# Fitting a minibinder to a bacterial DUF2147 domain

The binder covers a surface of β-strands and adjoining loops on a bacterial DUF2147 domain-containing protein, where hydrophobic side chains lie among arginines and lysines. The 77-residue minibinder meets it with an extended N-terminal segment, several helices and a connecting loop.

Target sequence: MKKLGLILALMAFSCVSYAQSITEGTWWNEEKTSRVQFYEQGGKMYGKIVWLSEPTENGKPKVDKNNPKEALKSKPLMGLVFLKGFEKDGEKSWEDGTIYDPRNGKTYSSEMTLVSADQLDVRGYIGISLIGRTSEFTRYKGN

Starting binder: QSFLFPFSFAGMSAEEFFEENEEYIEEALAKADAEERRVILALLELLRTNPRNFSDLDDISTEADIREWVLRKLRAQ

This is the structural model for those sequences.
Amino acid sequence: MKKLGLILALMAFSCVSYAQSITEGTWWNEEKTSRVQFYEQGGKMYGKIVWLSEPTENGKPKVDKNNPKEALKSKPLMGLVFLKGFEKDGEKSWEDGTIYDPRNGKTYSSEMTLVSADQLDVRGYIGISLIGRTSEFTRYKGN
Amino acid sequence: QSFLFPFSFAGMSAEEFFEENEEYIEEALAKADAEERRVILALLELLRTNPRNFSDLDDISTEADIREWVLRKLRAQ
């Protein structure tokens, strides 16, 4: 019984101990037109573009051309940190972050919820959280 | 291009908005004080009754802008 009890305890601990962080691997955006790498910095969560389905425009790398700051309009979209400053709130949620949309140059308040091991809901909203849209990010599996 | 986040309300139906945001609406109403609740309910009614109001949301950036927009719409009625 002691050896069986230890084996069961190790299996339970291993399942909890090896739950994947959102920073492991990369994530598809909902439309599978980009992949995002999450990382922690200063106790907060960030996300950057690491792959684009259409990385060029007119033969050149796509740039952040709609950025409200002129000096930033020539920076590449590849590597853009567009999810910023999220604070963890419980085991599966992050809040008080921002999401930047390079298509219109606007920044929105944002929160994220890990719905399953492979699905992260990323929400952008205006003012109060009910005025928003939710995008389903899915874990990239190497294909 | 929808390569990151499809954040636009233009063309959104009231049904799509309310289905997508059901839990967020419930949470907002549960946390709201009396004044916030009145603004939220007025906002939801404006969105339910006139789909053109969804296009206006794309131009709003802050909570203060939402409240001002709601009040402006109500005065125009």

All structures and binding changes here are computed predictions, not experimental observations. Each trial is compared with the baseline, the best design up to that point.

## Helix 1 and the loop before it

Trial 1, A28N, is predicted to strengthen binding. The alanine in binder helix 1 rests against target L130. Asparagine keeps that contact and adds a hydrogen bond to target S129, a likely source of the gain. A28N enters the baseline.

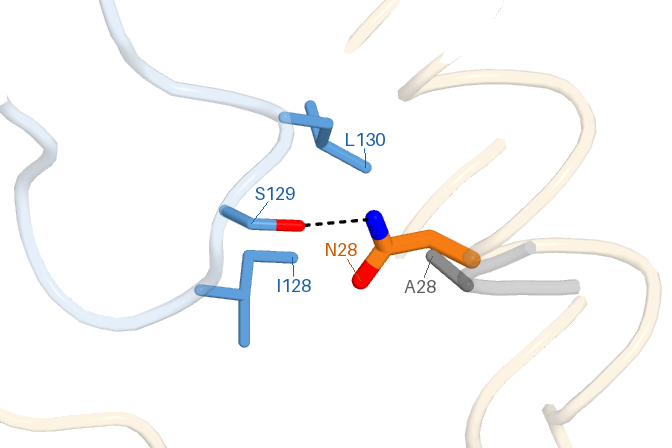
A28N beside target I128, S129 and L130, with the old side chain gray, the new one orange and target residues blue. Dashes in these pictures mark polar contacts in a single prediction; a bond that most other predictions lack is treated as absent in the text.

In trial 2, F9W weakens the modelled interaction. Both rings lie against target I131, G132 and R133, but tryptophan misses I126, and binder residues 3 to 5 lose contacts. The larger ring may displace the N-terminal segment, and F9 stays.

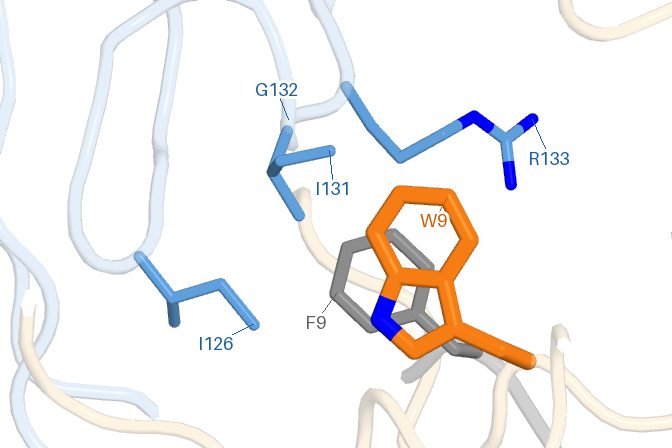
F9W with target I126, I131, G132 and R133.

Trial 3 tests I25T, a large predicted loss. The helix 1 isoleucine only grazes target L130, and the variant cannot be placed reliably. So light a contact does not explain the result; threonine may support the binder's own fold less well.

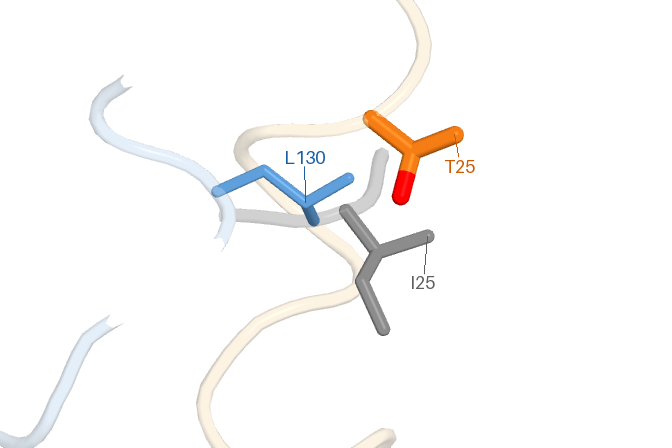
I25T near target L130.

E20Y, in trial 4, is predicted to weaken binding greatly, again leaving the pose uncertain. The binder's glutamate lies along target R133 and forms a salt bridge with it. Neutral tyrosine cannot supply that charge pairing, a plausible cause.

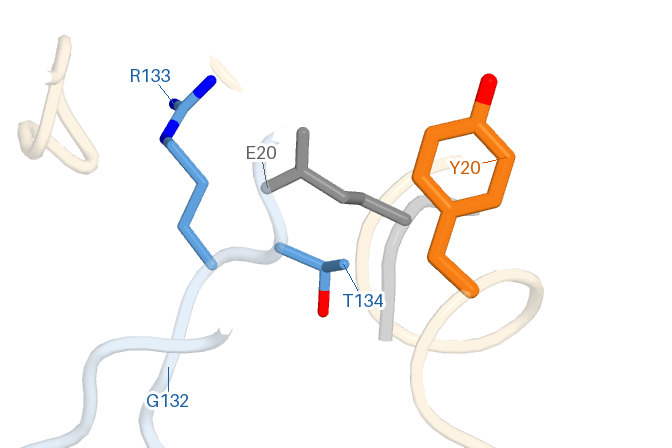
E20Y with target G132, R133 and T134.

With Y24M in trial 5, the modelled interaction gets much weaker. The binder's tyrosine covers target R123, S129 and L130. The variant has no dependable pose, but the loss suggests that a flexible chain cannot replace a broad ring here.

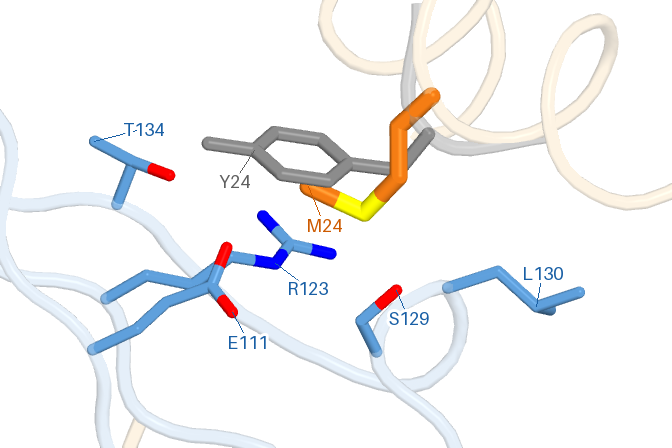
Y24M, laid onto the earlier design's pose, with target E111, R123, S129, L130 and T134.

## Helices and loops across the strand face

Trial 6, D58S, brings a predicted loss. The helix 3 aspartate lightly touches target K106 and I126, while serine brushes only I126. Binder F9, I40 and L57 also lose packing. Removing a negative charge near the lysine may contribute, and the baseline keeps D58.

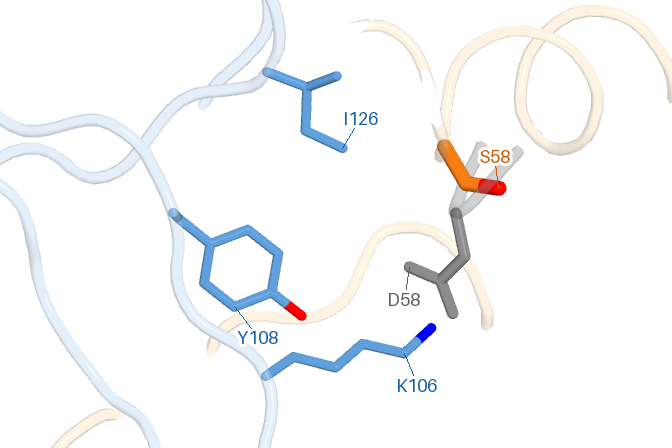
D58S with target K106, Y108 and I126.

Trial 7 combines S2P+F7M+Y24W+S61D and is predicted to strengthen binding. Binder W24 retains the tyrosine's contacts and adds a hydrogen bond to target E111. In the N-terminal segment, M7 keeps target Y108, G124 and R133 while exchanging I99 for Y125, and P2 grazes target R103 instead of T33. Binder D61 gives up the serine's faint loop contacts. All four substitutions are carried forward, though none can be credited individually.

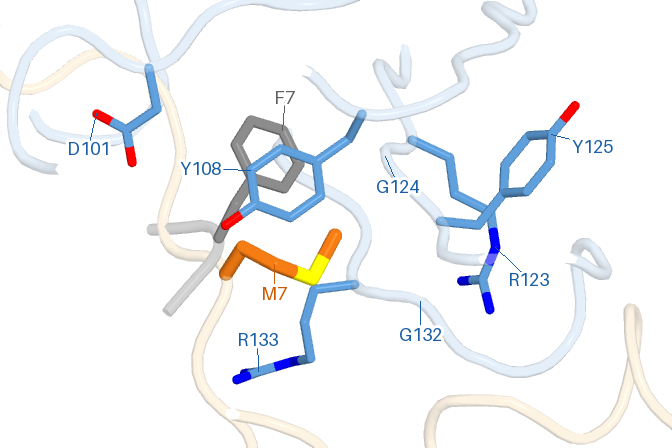
F7M with target D101, Y108, R123, G124, Y125, G132 and R133.

V39W, in trial 8, leaves predicted binding about the same. Tryptophan reaches from helix 2 to target I128, where valine has no lasting contact, but binder L57 and I60 lose target I131 and I126. These changes may cancel, and V39 remains.

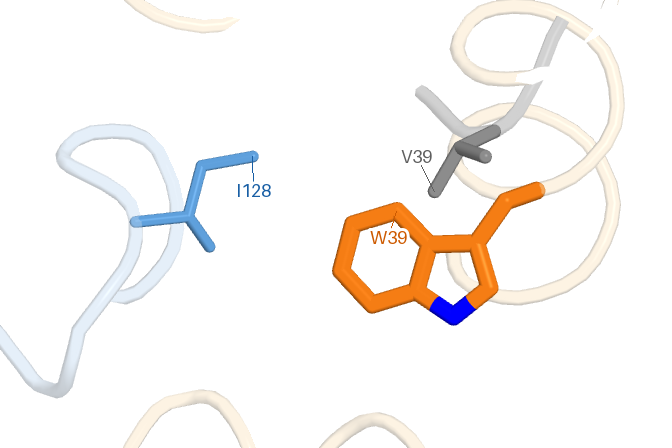
V39W beside target I128.

Trial 9, P6N, gives a large predicted gain. The binder's proline only skims target R133, and asparagine is similarly loose against E31, R103, R133 and S135. Farther along, binder Q1 gains a hydrogen bond to the backbone of target P102, and binder P2 meets target L52, although binder F5 sheds some packing. Removing proline's backbone constraint may let the segment settle differently. P6N joins the baseline.

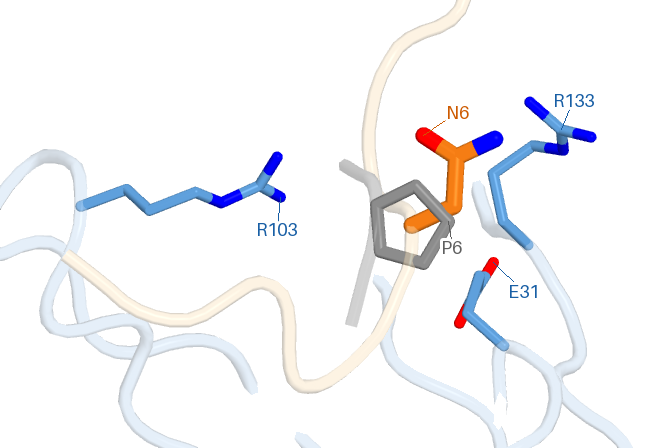
P6N with target E31, R103 and R133.

In trial 10, I60H makes the modelled interaction far weaker. The binder's loop isoleucine sits against target I126, which the more polar histidine hardly reaches. Binder F17 and T62 also lose packing. A new salt bridge from binder D61 to target K106 apparently cannot compensate, so I60 stays.

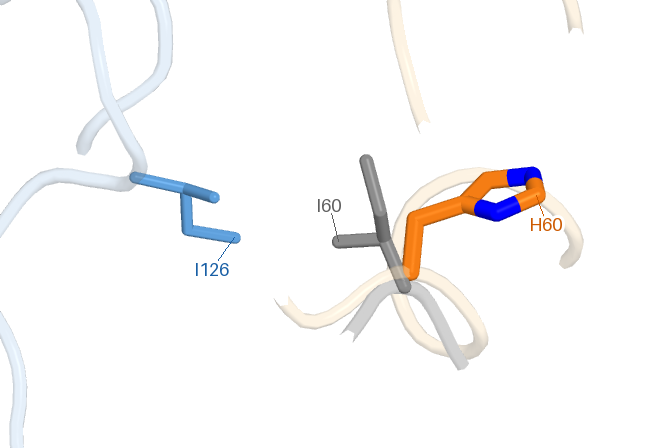
I60H beside target I126.

## The edges of the interface

Trial 11, F3P+N28S+E36K+R52D, is predicted to weaken binding. Binder P3 preserves the backbone hydrogen bonds to target N29 and T33, but binder S28 lacks the bond to target S129. Binder K36 just reaches target I128, and position 52 has no steady contact before or after. The missing S129 bond fits the lesson of trial 1, but the cause is not isolated, and the set is dropped.

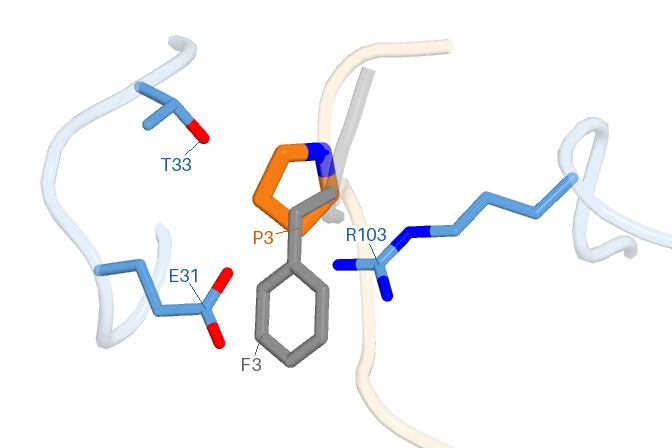
F3P with target E31, T33 and R103.

Trial 12 returns to V39W on the current baseline, with essentially no predicted change. Tryptophan again meets target I128 while binder L57 and I60 lose their hydrophobic partners. Added contact in one place need not improve the whole, and valine is retained.

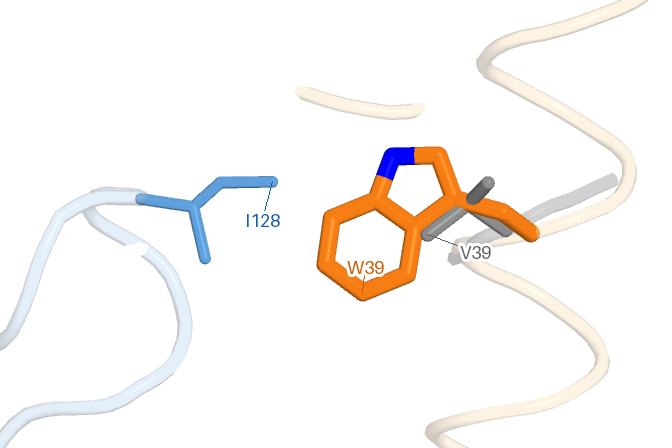
V39W next to target I128.

N53F, in trial 13, also leaves the modelled interaction about as strong. Neither side chain at this helix 3 position stays in touch with the target, so the ring has no evident partner. The baseline is unchanged.

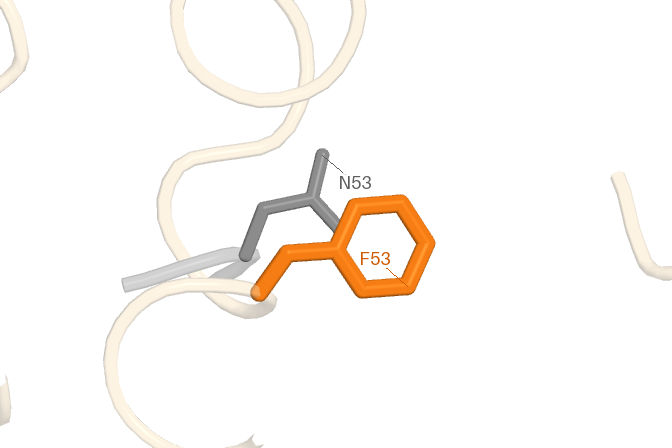
N53F, with no target residue close enough to be drawn.

## The N-terminal segment

Trial 14, F5N, produces a large predicted loss. The binder's phenylalanine nestles among target F82, I99, Y100, D101 and Y108, with a backbone hydrogen bond to R103. Asparagine contacts only target S135, and binder Q1 loses its backbone partners. A small polar group seems unable to fill this largely hydrophobic site, so F5 stays.

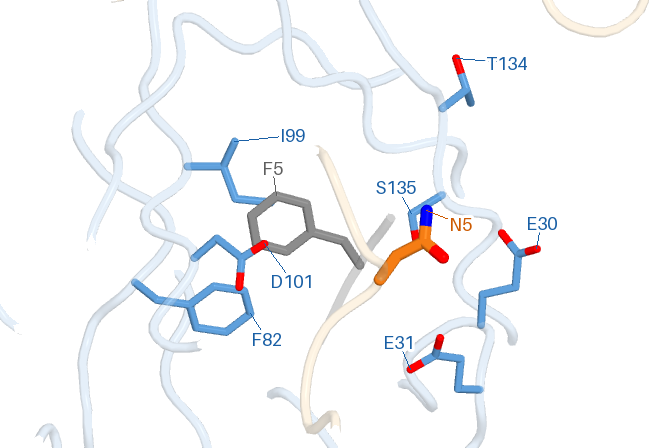
F5N with target E30, E31, F82, I99, D101, T134 and S135.

For trial 15, Q1E+F3Y+M7F+D58E, the modelled interaction gets much weaker. Binder E1 and E58 form salt bridges with target K65 and K106, and binder Y3 hydrogen-bonds to target R103. However, the backbone-mediated bonds at binder positions 1 and 58 disappear, binder F7 trades target Y125 and I126 for I99 and R123, and binder E20 loses its bond to target T134. No single substitution can be blamed, and none is kept.

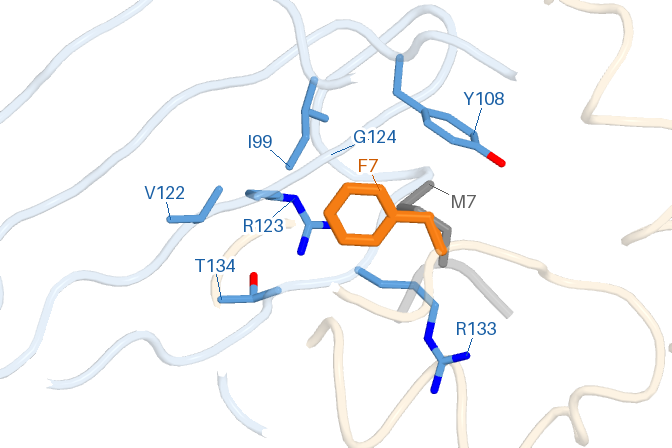
M7F with target I99, Y108, V122, R123, G124, R133 and T134.

P2Y, in trial 16, is predicted to leave binding roughly unchanged. Proline lies against target L52, L77 and P102, whereas tyrosine meets E31 and makes a backbone hydrogen bond to T33. Binder F3 takes over target L77 and P102, perhaps offsetting contacts lost by binder Q1. The baseline keeps P2.

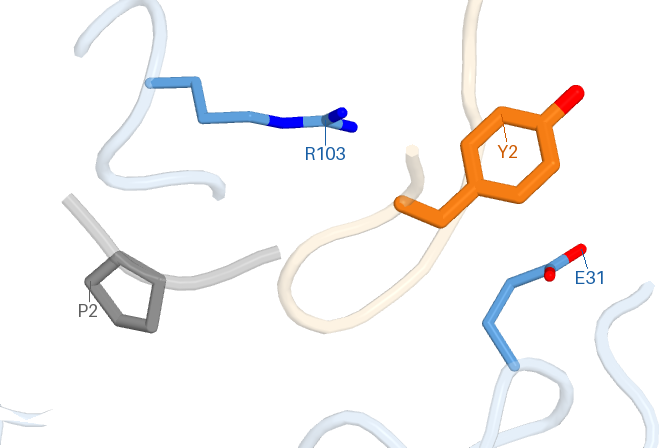
P2Y, with the old binder laid onto the new pose, near target E31 and R103.

Trial 17, L4Y, is a predicted loss. The binder's leucine fits against target I49, F82 and P102. Tyrosine leaves I49 and F82 for L52, L77 and R103, and binder Q1 again loses its hydrogen bonds. The ring may be too large for the leucine's site, and L4 stays.

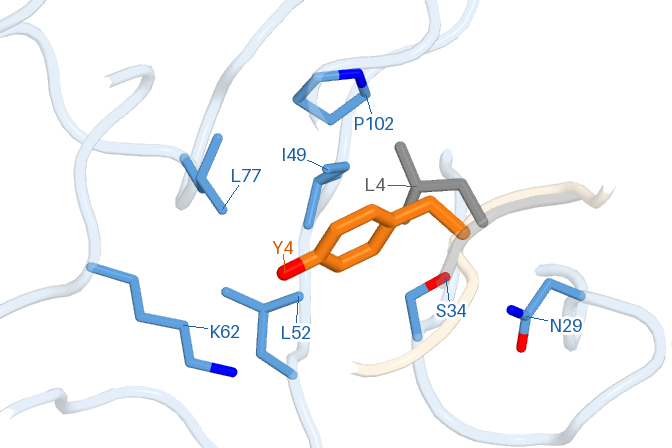
L4Y with target N29, S34, I49, L52, K62, L77 and P102.

## The whole interface

The best design is the baseline from trial 9, carrying S2P+P6N+F7M+Y24W+A28N+S61D. It has a confidently modelled interface and is predicted to bind far more strongly than the starting binder.

Final binder: QPFLFNMSFAGMSAEEFFEENEEWIEENLAKADAEERRVILALLELLRTNPRNFSDLDDIDTEADIREWVLRKLRAQ

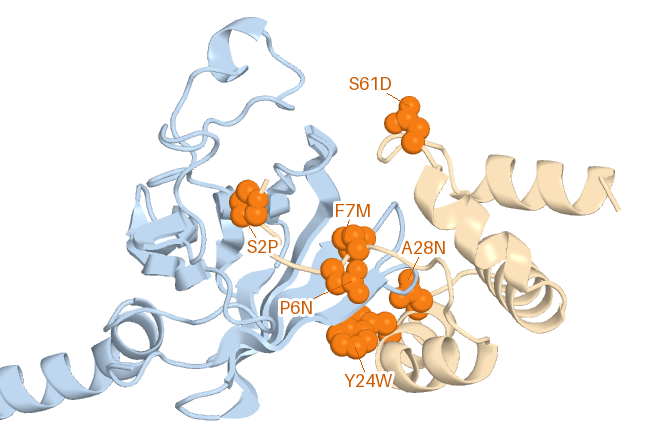
The final complex, with the target pale blue, the binder pale orange and side chains that differ from the start as orange spheres.

The predictions favor an N-terminal segment held by backbone hydrogen bonds and closely fitted hydrophobic side chains: binder L4 against target I49 and F82, binder F5 against target I99 and Y108, and binder F9 against target I131. Asparagine is preferred to proline at binder position 6.

In helix 1, they favor an acid at 20 for target R133, a broad aromatic ring at 24 over target R123 and L130, isoleucine at 25, and asparagine at 28 for target S129. Farther along the binder, they favor aspartate at 58 near target K106 and a hydrophobic residue at 60 against target I126.

The changes to avoid are polar replacements at binder positions 5, 25 and 60, larger side chains at 4 and 9, and loss of the charge at 20 or the ring at 24. Aromatic residues added at 2, 39 or 53 offer no predicted advantage, and new salt bridges do not guarantee a gain when existing contacts are lost.